# Reshaping a minibinder against Cmr5

A tyrosine juts from a helix of Cmr5, a CRISPR type III-B/RAMP module-associated protein from Tistrella, offering a binder both an aromatic ring and a hydroxyl group. A 65-residue helical minibinder is modelled against the surface around it.

Target sequence: MTTTPSLDMLRAKHAYEAVKTVTGAQLVDYKRAARQMPARVLTNGIGQALAMLMRDGADQAKPDEASKLLCCHLTRWLTDGATPHPFRLAAGEALIEQLIAGNQELFVWMQRETLAYLGWLKTFAEAGISAGEGGADEGK

Starting binder: MTLDQIRIGFQVLIEVGDYKAYDNLKLVAGEEFKDDPETFRQFLEIVREIDPEAAARIAAELGHN

That tyrosine is target Y16. The binder's first helix runs past target W120, M9 and K13 to reach it, while the second lies near target A127 and I129. All structures and outcomes here are computed predictions, not measurements. Each design is made from the best one so far, called the parent, and compared with it. Replacements are always in the binder.

## Design 1: A21→I and N24→F

With A21→I and N24→F in the second helix, the design ranks lower than its parent. Binder A21 rests against target I129, whereas isoleucine finds no lasting partner. Phenylalanine reaches target T123 and F124 but gives up the asparagine's hydrogen bond to the backbone of target A127.

Binder K20 and L27 also pick up contacts, suggesting that the helix shifts to accommodate the bulk. Neither replacement can be blamed alone, and both are dropped.

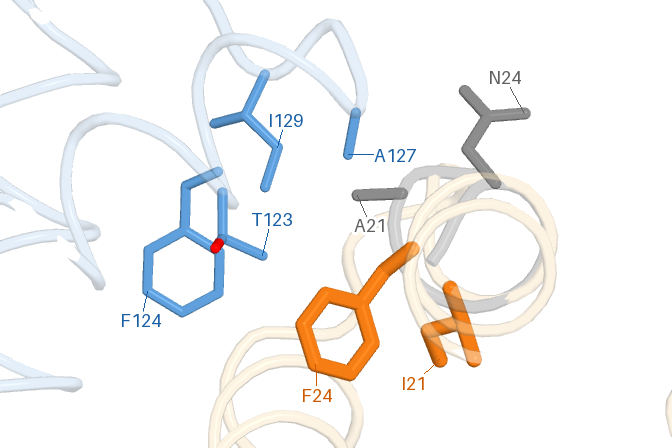
N24→F and A21→I near target T123, F124, A127 and I129, with old side chains gray, new ones orange and target residues blue. Throughout, dashed lines are the polar contacts of just the one model drawn; the discussion ignores those that don't recur across predictions.

## Design 2: Q11→V

Q11→V, in the first helix, leaves the ranking essentially unchanged. Valine leans on target M9 just as glutamine does, and binder V12 gains contact with target F124. The glutamine's amide therefore seems dispensable beside this nonpolar methionine. The parent stays.

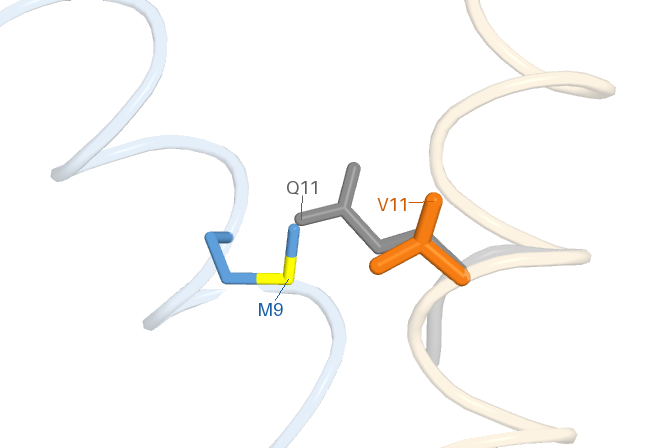
Q11→V beside target M9, with the old binder overlaid on the new pose.

## Design 3: Q5→R and Q11→V

Combining Q5→R with Q11→V gives a design about level with the parent. In the first helix, arginine turns the glutamine's hydrogen bond with target D8 into a salt bridge, bonds to the backbone of target A116 and still lies against target W120. Valine again meets target M9.

The arginine also sits close to target R11, and repulsion between the two may cancel its gains. Neither replacement is kept.

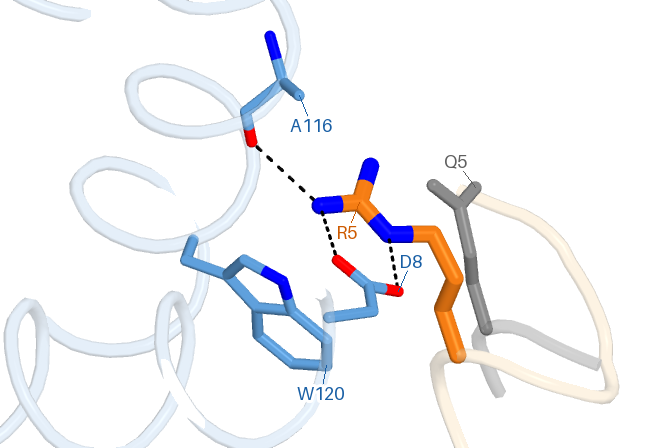
Q5→R with target D8, A116 and W120.

## Design 4: V16→Y and N24→K

The design carrying V16→Y and N24→K outperforms the parent in silico. At the end of the first helix, binder V16 touches only target Y16. The longer tyrosine spreads across target K13, Y16 and E17 and hydrogen-bonds to that glutamate. Lysine at position 24 stays against target A127 without the backbone hydrogen bond, and binder V12 gains target F124.

The tyrosine's reach is a plausible explanation, although its effect is not isolated. Both replacements enter the new parent.

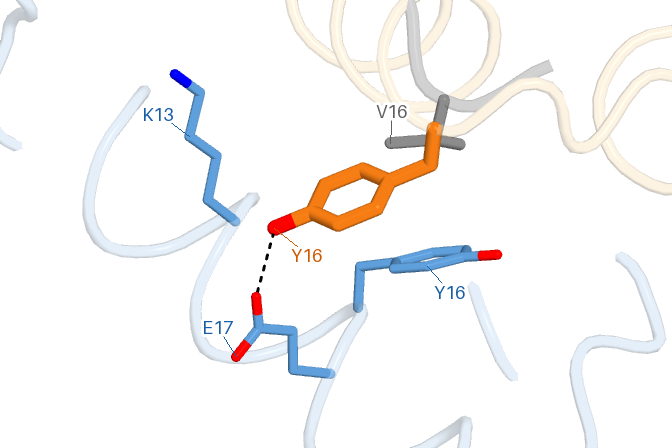
V16→Y with target K13, Y16 and E17.

## Design 5: Q5→E and L25→F

Q5→E with L25→F is expected to make a weaker binder. Glutamate preserves the contact with target W120. In the second helix, leucine only grazes target T123 and A127, while phenylalanine settles against T123.

These contacts do not explain the decline, though a negative charge near target D8 or crowding by the ring might. The parent is retained.

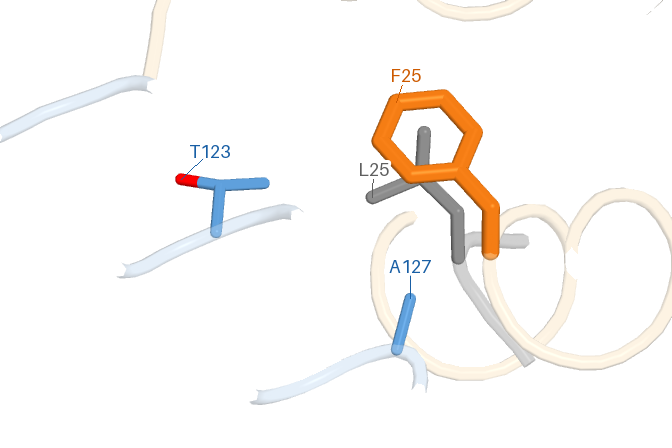
L25→F beside target T123 and A127.

## Design 6: G9→Q and Y16→R

After G9→Q and Y16→R, both in the first helix, the design ranks far lower. It cannot be placed reliably on the target, so its new contacts are unknown.

In the parent, G9 just brushes target W120 and F124, where a glutamine may not fit. Arginine removes the binder ring that covers target Y16 and could bring positive charge near target K13. Either change could be responsible, and both are discarded.

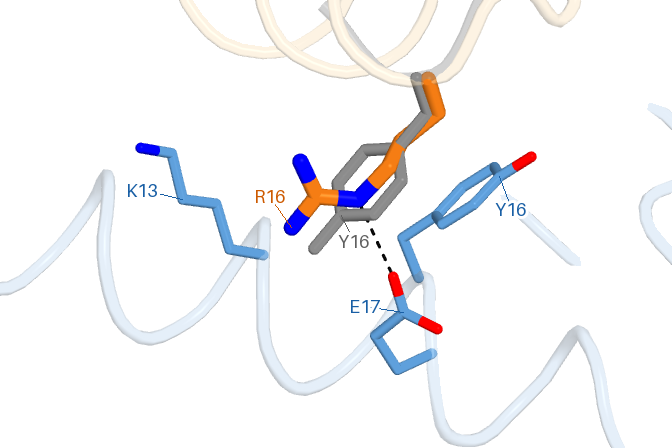
Binder Y16→R with target K13, Y16 and E17.

## Design 7: Y22→L

Y22→L alone is expected to give a stronger binder. Neither side chain at this second-helix position makes sustained contact with the target, so the interface offers no explanation. Leucine favors helices and may help the binder hold its shape. The replacement is carried forward.

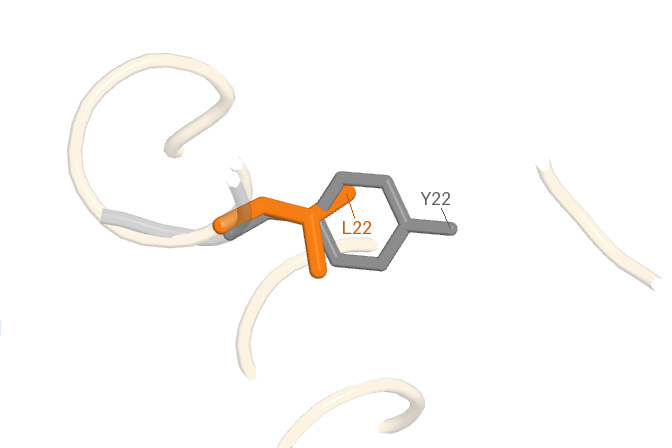
Y22→L, with no target residue close enough to be drawn.

## Design 8: I8→N and V12→I

The first-helix pair I8→N and V12→I underperforms in silico. Binder I8 spans target D8, M9 and W120, but asparagine holds only M9. At position 12, isoleucine keeps target A12, K13 and Y16 while trading F124 for M9.

Lost nonpolar contact with the aromatic rings is a likely cost, though each replacement's share is unknown. The parent stands.

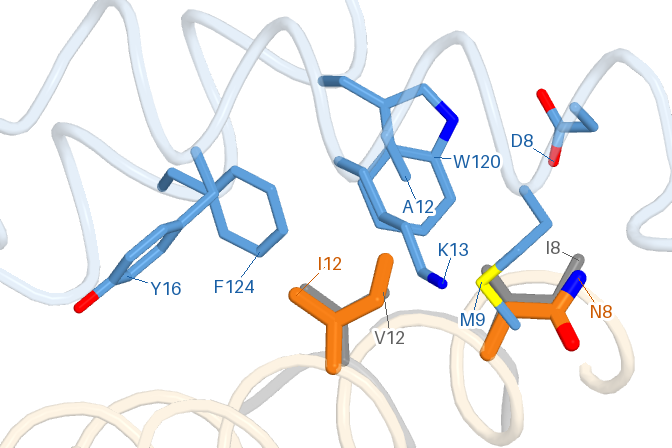
V12→I and I8→N among target D8, M9, A12, K13, Y16, W120 and F124.

## Design 9: D18→N and R48→K

D18→N and R48→K together make little difference to the ranking. In the loop after the first helix, asparagine preserves the aspartate's packing and hydrogen bond with target Y16 but, being neutral, loses the salt bridge to target K20. Position 48, in the third helix, has no persistent target contact before or after.

The salt bridge thus appears inessential. Neither change is adopted here.

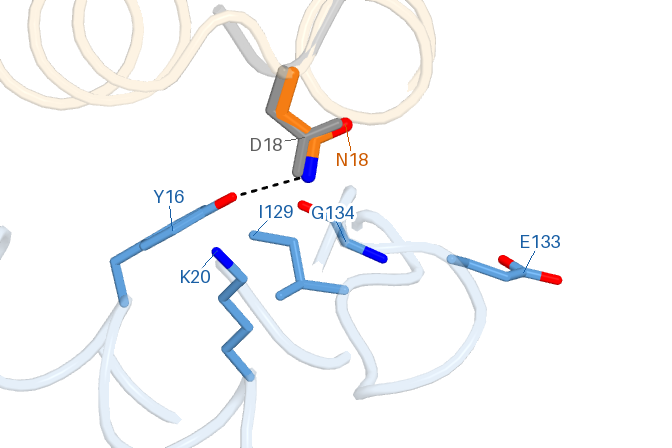
D18→N near target Y16, K20, I129 and E133.

## Design 10: Q11→M and A21→I

A much weaker binder is predicted from Q11→M with A21→I. Methionine keeps the contact with target M9. Isoleucine extends beyond the alanine's partner, target I129, to A127 and G128, while binder V12 loses target F124.

A bulky residue at position 21 may push the binder out of place even as it touches more of the target. Design 1 fits that reading, but neither design isolates it. Both replacements are dropped.

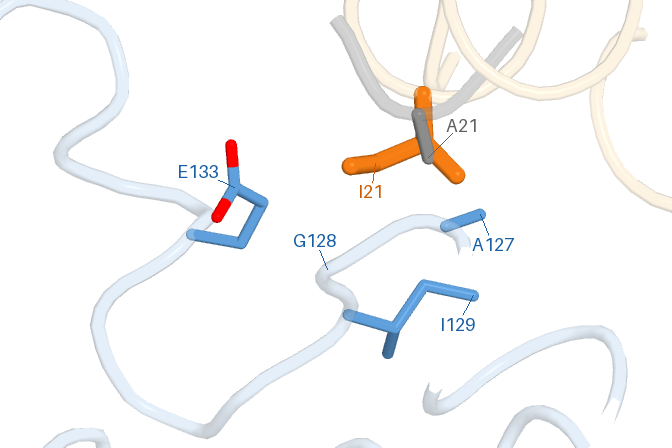
A21→I with target A127, G128, I129 and E133.

## Design 11: D18→L

On its own, D18→L ranks far below the parent. No dependable bound arrangement emerges. Leucine can form neither the aspartate's hydrogen bond to target Y16 nor its salt bridge to target K20.

Since asparagine is tolerated in design 9, the likelier loss is the hydrogen bond, or a loop shape that both small polar residues support. The parent is unchanged.

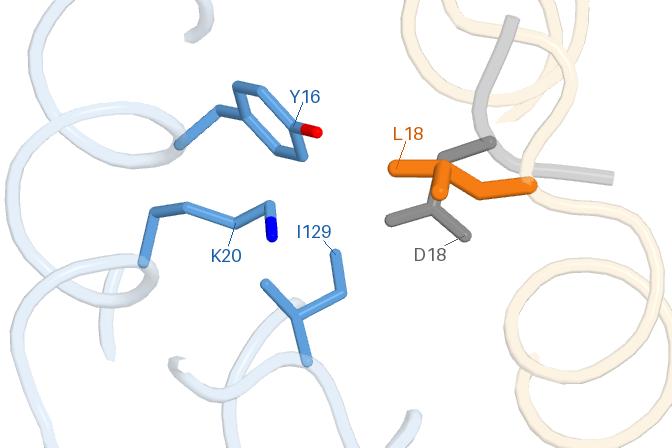
D18→L with target Y16, K20 and I129.

## Design 12: D18→N and V28→I

Pairing D18→N with V28→I yields a design that ranks higher. Asparagine again holds target Y16 and gives up target K20. In the second helix, isoleucine lies against target E126 as valine does, and binder M1 gains contact with target W120.

D18→N brings no gain alongside R48→K, which hints that the larger side chain at position 28 helps, but V28→I is not tested alone. Both pass into the new parent.

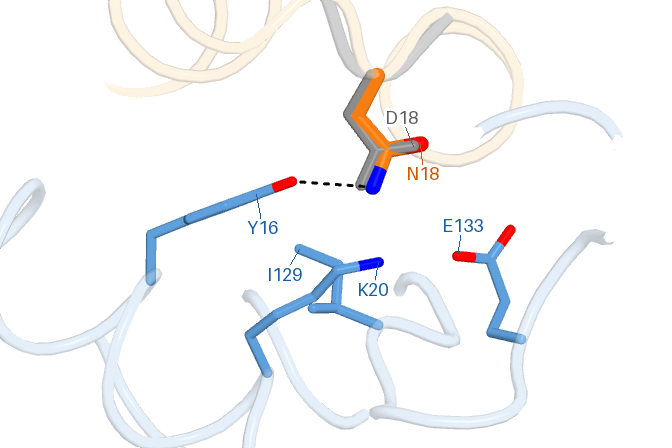
D18→N beside target Y16, K20, I129 and E133.

## Design 13: T39→V

With T39→V, the design performs much like its parent in silico. This third-helix position has no stable target contact either way, and exchanging a hydroxyl for a methyl group hardly alters its size. Threonine stays.

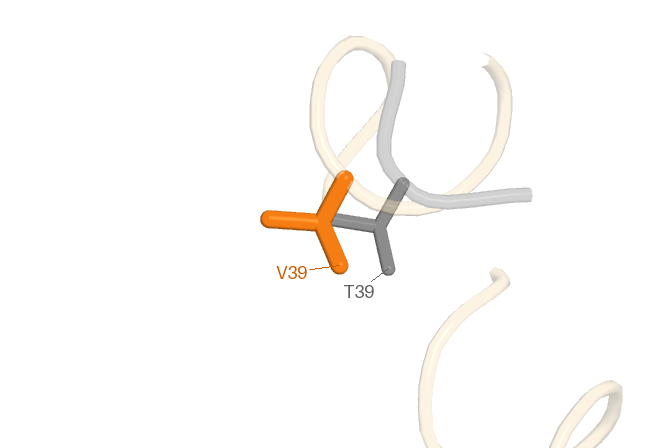
T39→V, with no target residue near enough to show.

## Design 14: Q11→F

Q11→F brings no appreciable change in rank. Phenylalanine takes over the contact with target M9. Elsewhere, binder Q5 hydrogen-bonds to target D8 and binder A21 touches target A127, without evident benefit.

Taken with design 2, this suggests that position 11 accepts very different shapes. The parent keeps its glutamine.

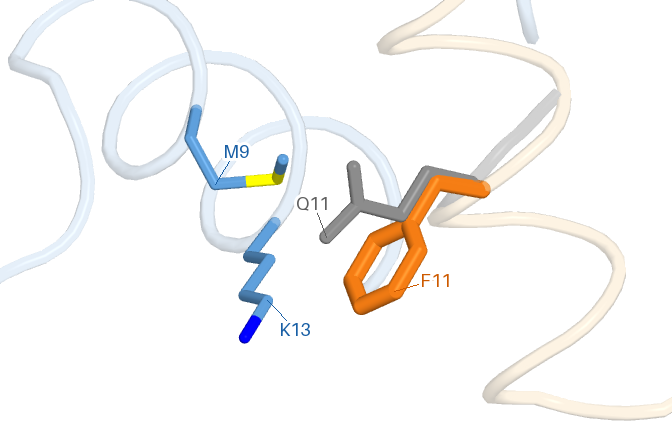
Q11→F near target M9 and K13.

## Design 15: L13→Y and A21→Y

The design with L13→Y and A21→Y underperforms by a wide margin in silico. At position 13, in the first helix, tyrosine meets target Y16 and F124 as leucine does. At position 21, contact moves from target I129 to A127 and G128, and binder N18 stops packing against target Y16.

The rings may overcrowd this region, though their effects cannot be separated. Neither is kept.

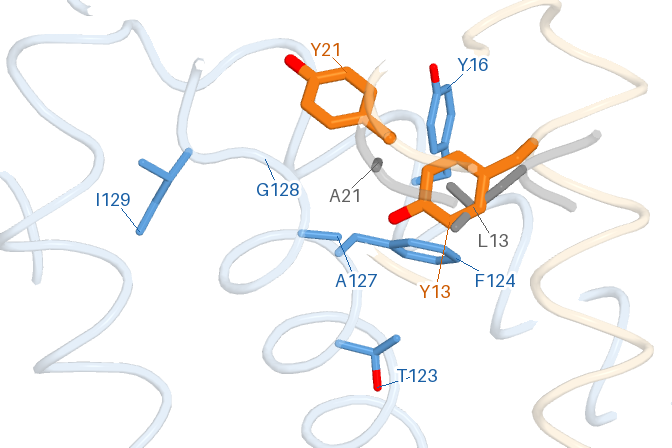
A21→Y and L13→Y among target Y16, F124, A127, G128 and I129.

## Design 16: E15→P and K24→H

E15→P and K24→H are expected to produce a far weaker binder. Proline loses the glutamate's salt bridge to target K13 and, lacking a backbone NH, may distort the first helix. Histidine stays against target A127 and adds a hydrogen bond to its backbone, while binder M1 loses target W120.

Proline is the more natural suspect, but it is not tested separately. The parent remains.

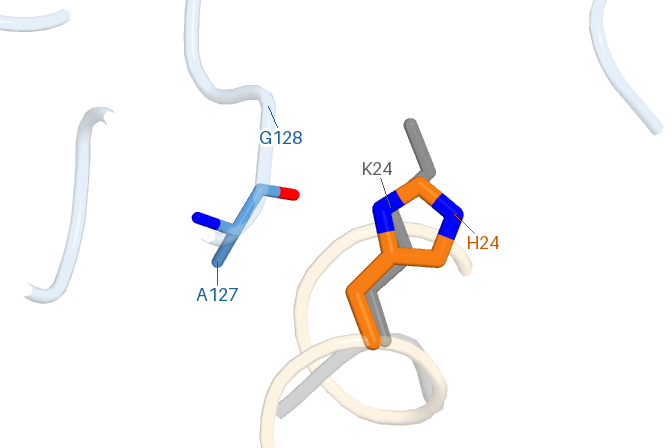
K24→H beside target A127 and G128.

## The resulting binder

Design 12 is the best overall. It carries V16→Y, D18→N, Y22→L, N24→K and V28→I, ranks far higher than the starting binder and has a confidently predicted interface.

Final sequence: MTLDQIRIGFQVLIEYGNYKALDKLKLIAGEEFKDDPETFRQFLEIVREIDPEAAARIAAELGHN

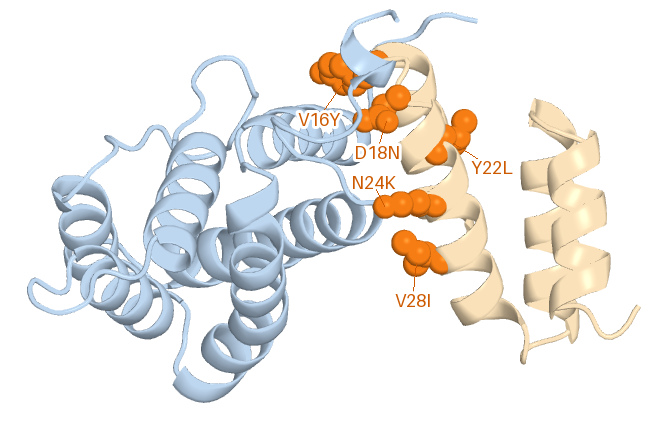
The final complex, with the target pale blue, the binder pale orange and side chains that differ from the start as orange spheres.

## What this target wants

The predictions favor a nonpolar face on the binder's first helix, with I8, V12 and L13 covering target M9, Y16, W120 and F124. Polar contacts border that face: binder E15 pairs with target K13, a tyrosine at binder position 16 bonds to target E17, and aspartate or asparagine at position 18 bonds to target Y16.

In the second helix, the favored combination is a small alanine at 21, leucine at 22, lysine at 24 against target A127 and isoleucine at 28 against target E126. Binder position 11 appears permissive.

The clearest predicted liability is leucine in place of the polar residue at binder position 18. Evidence from paired replacements also argues against bulk at 9, 13, 21 or 25, glutamate at 5, asparagine at 8, proline at 15 and arginine at 16.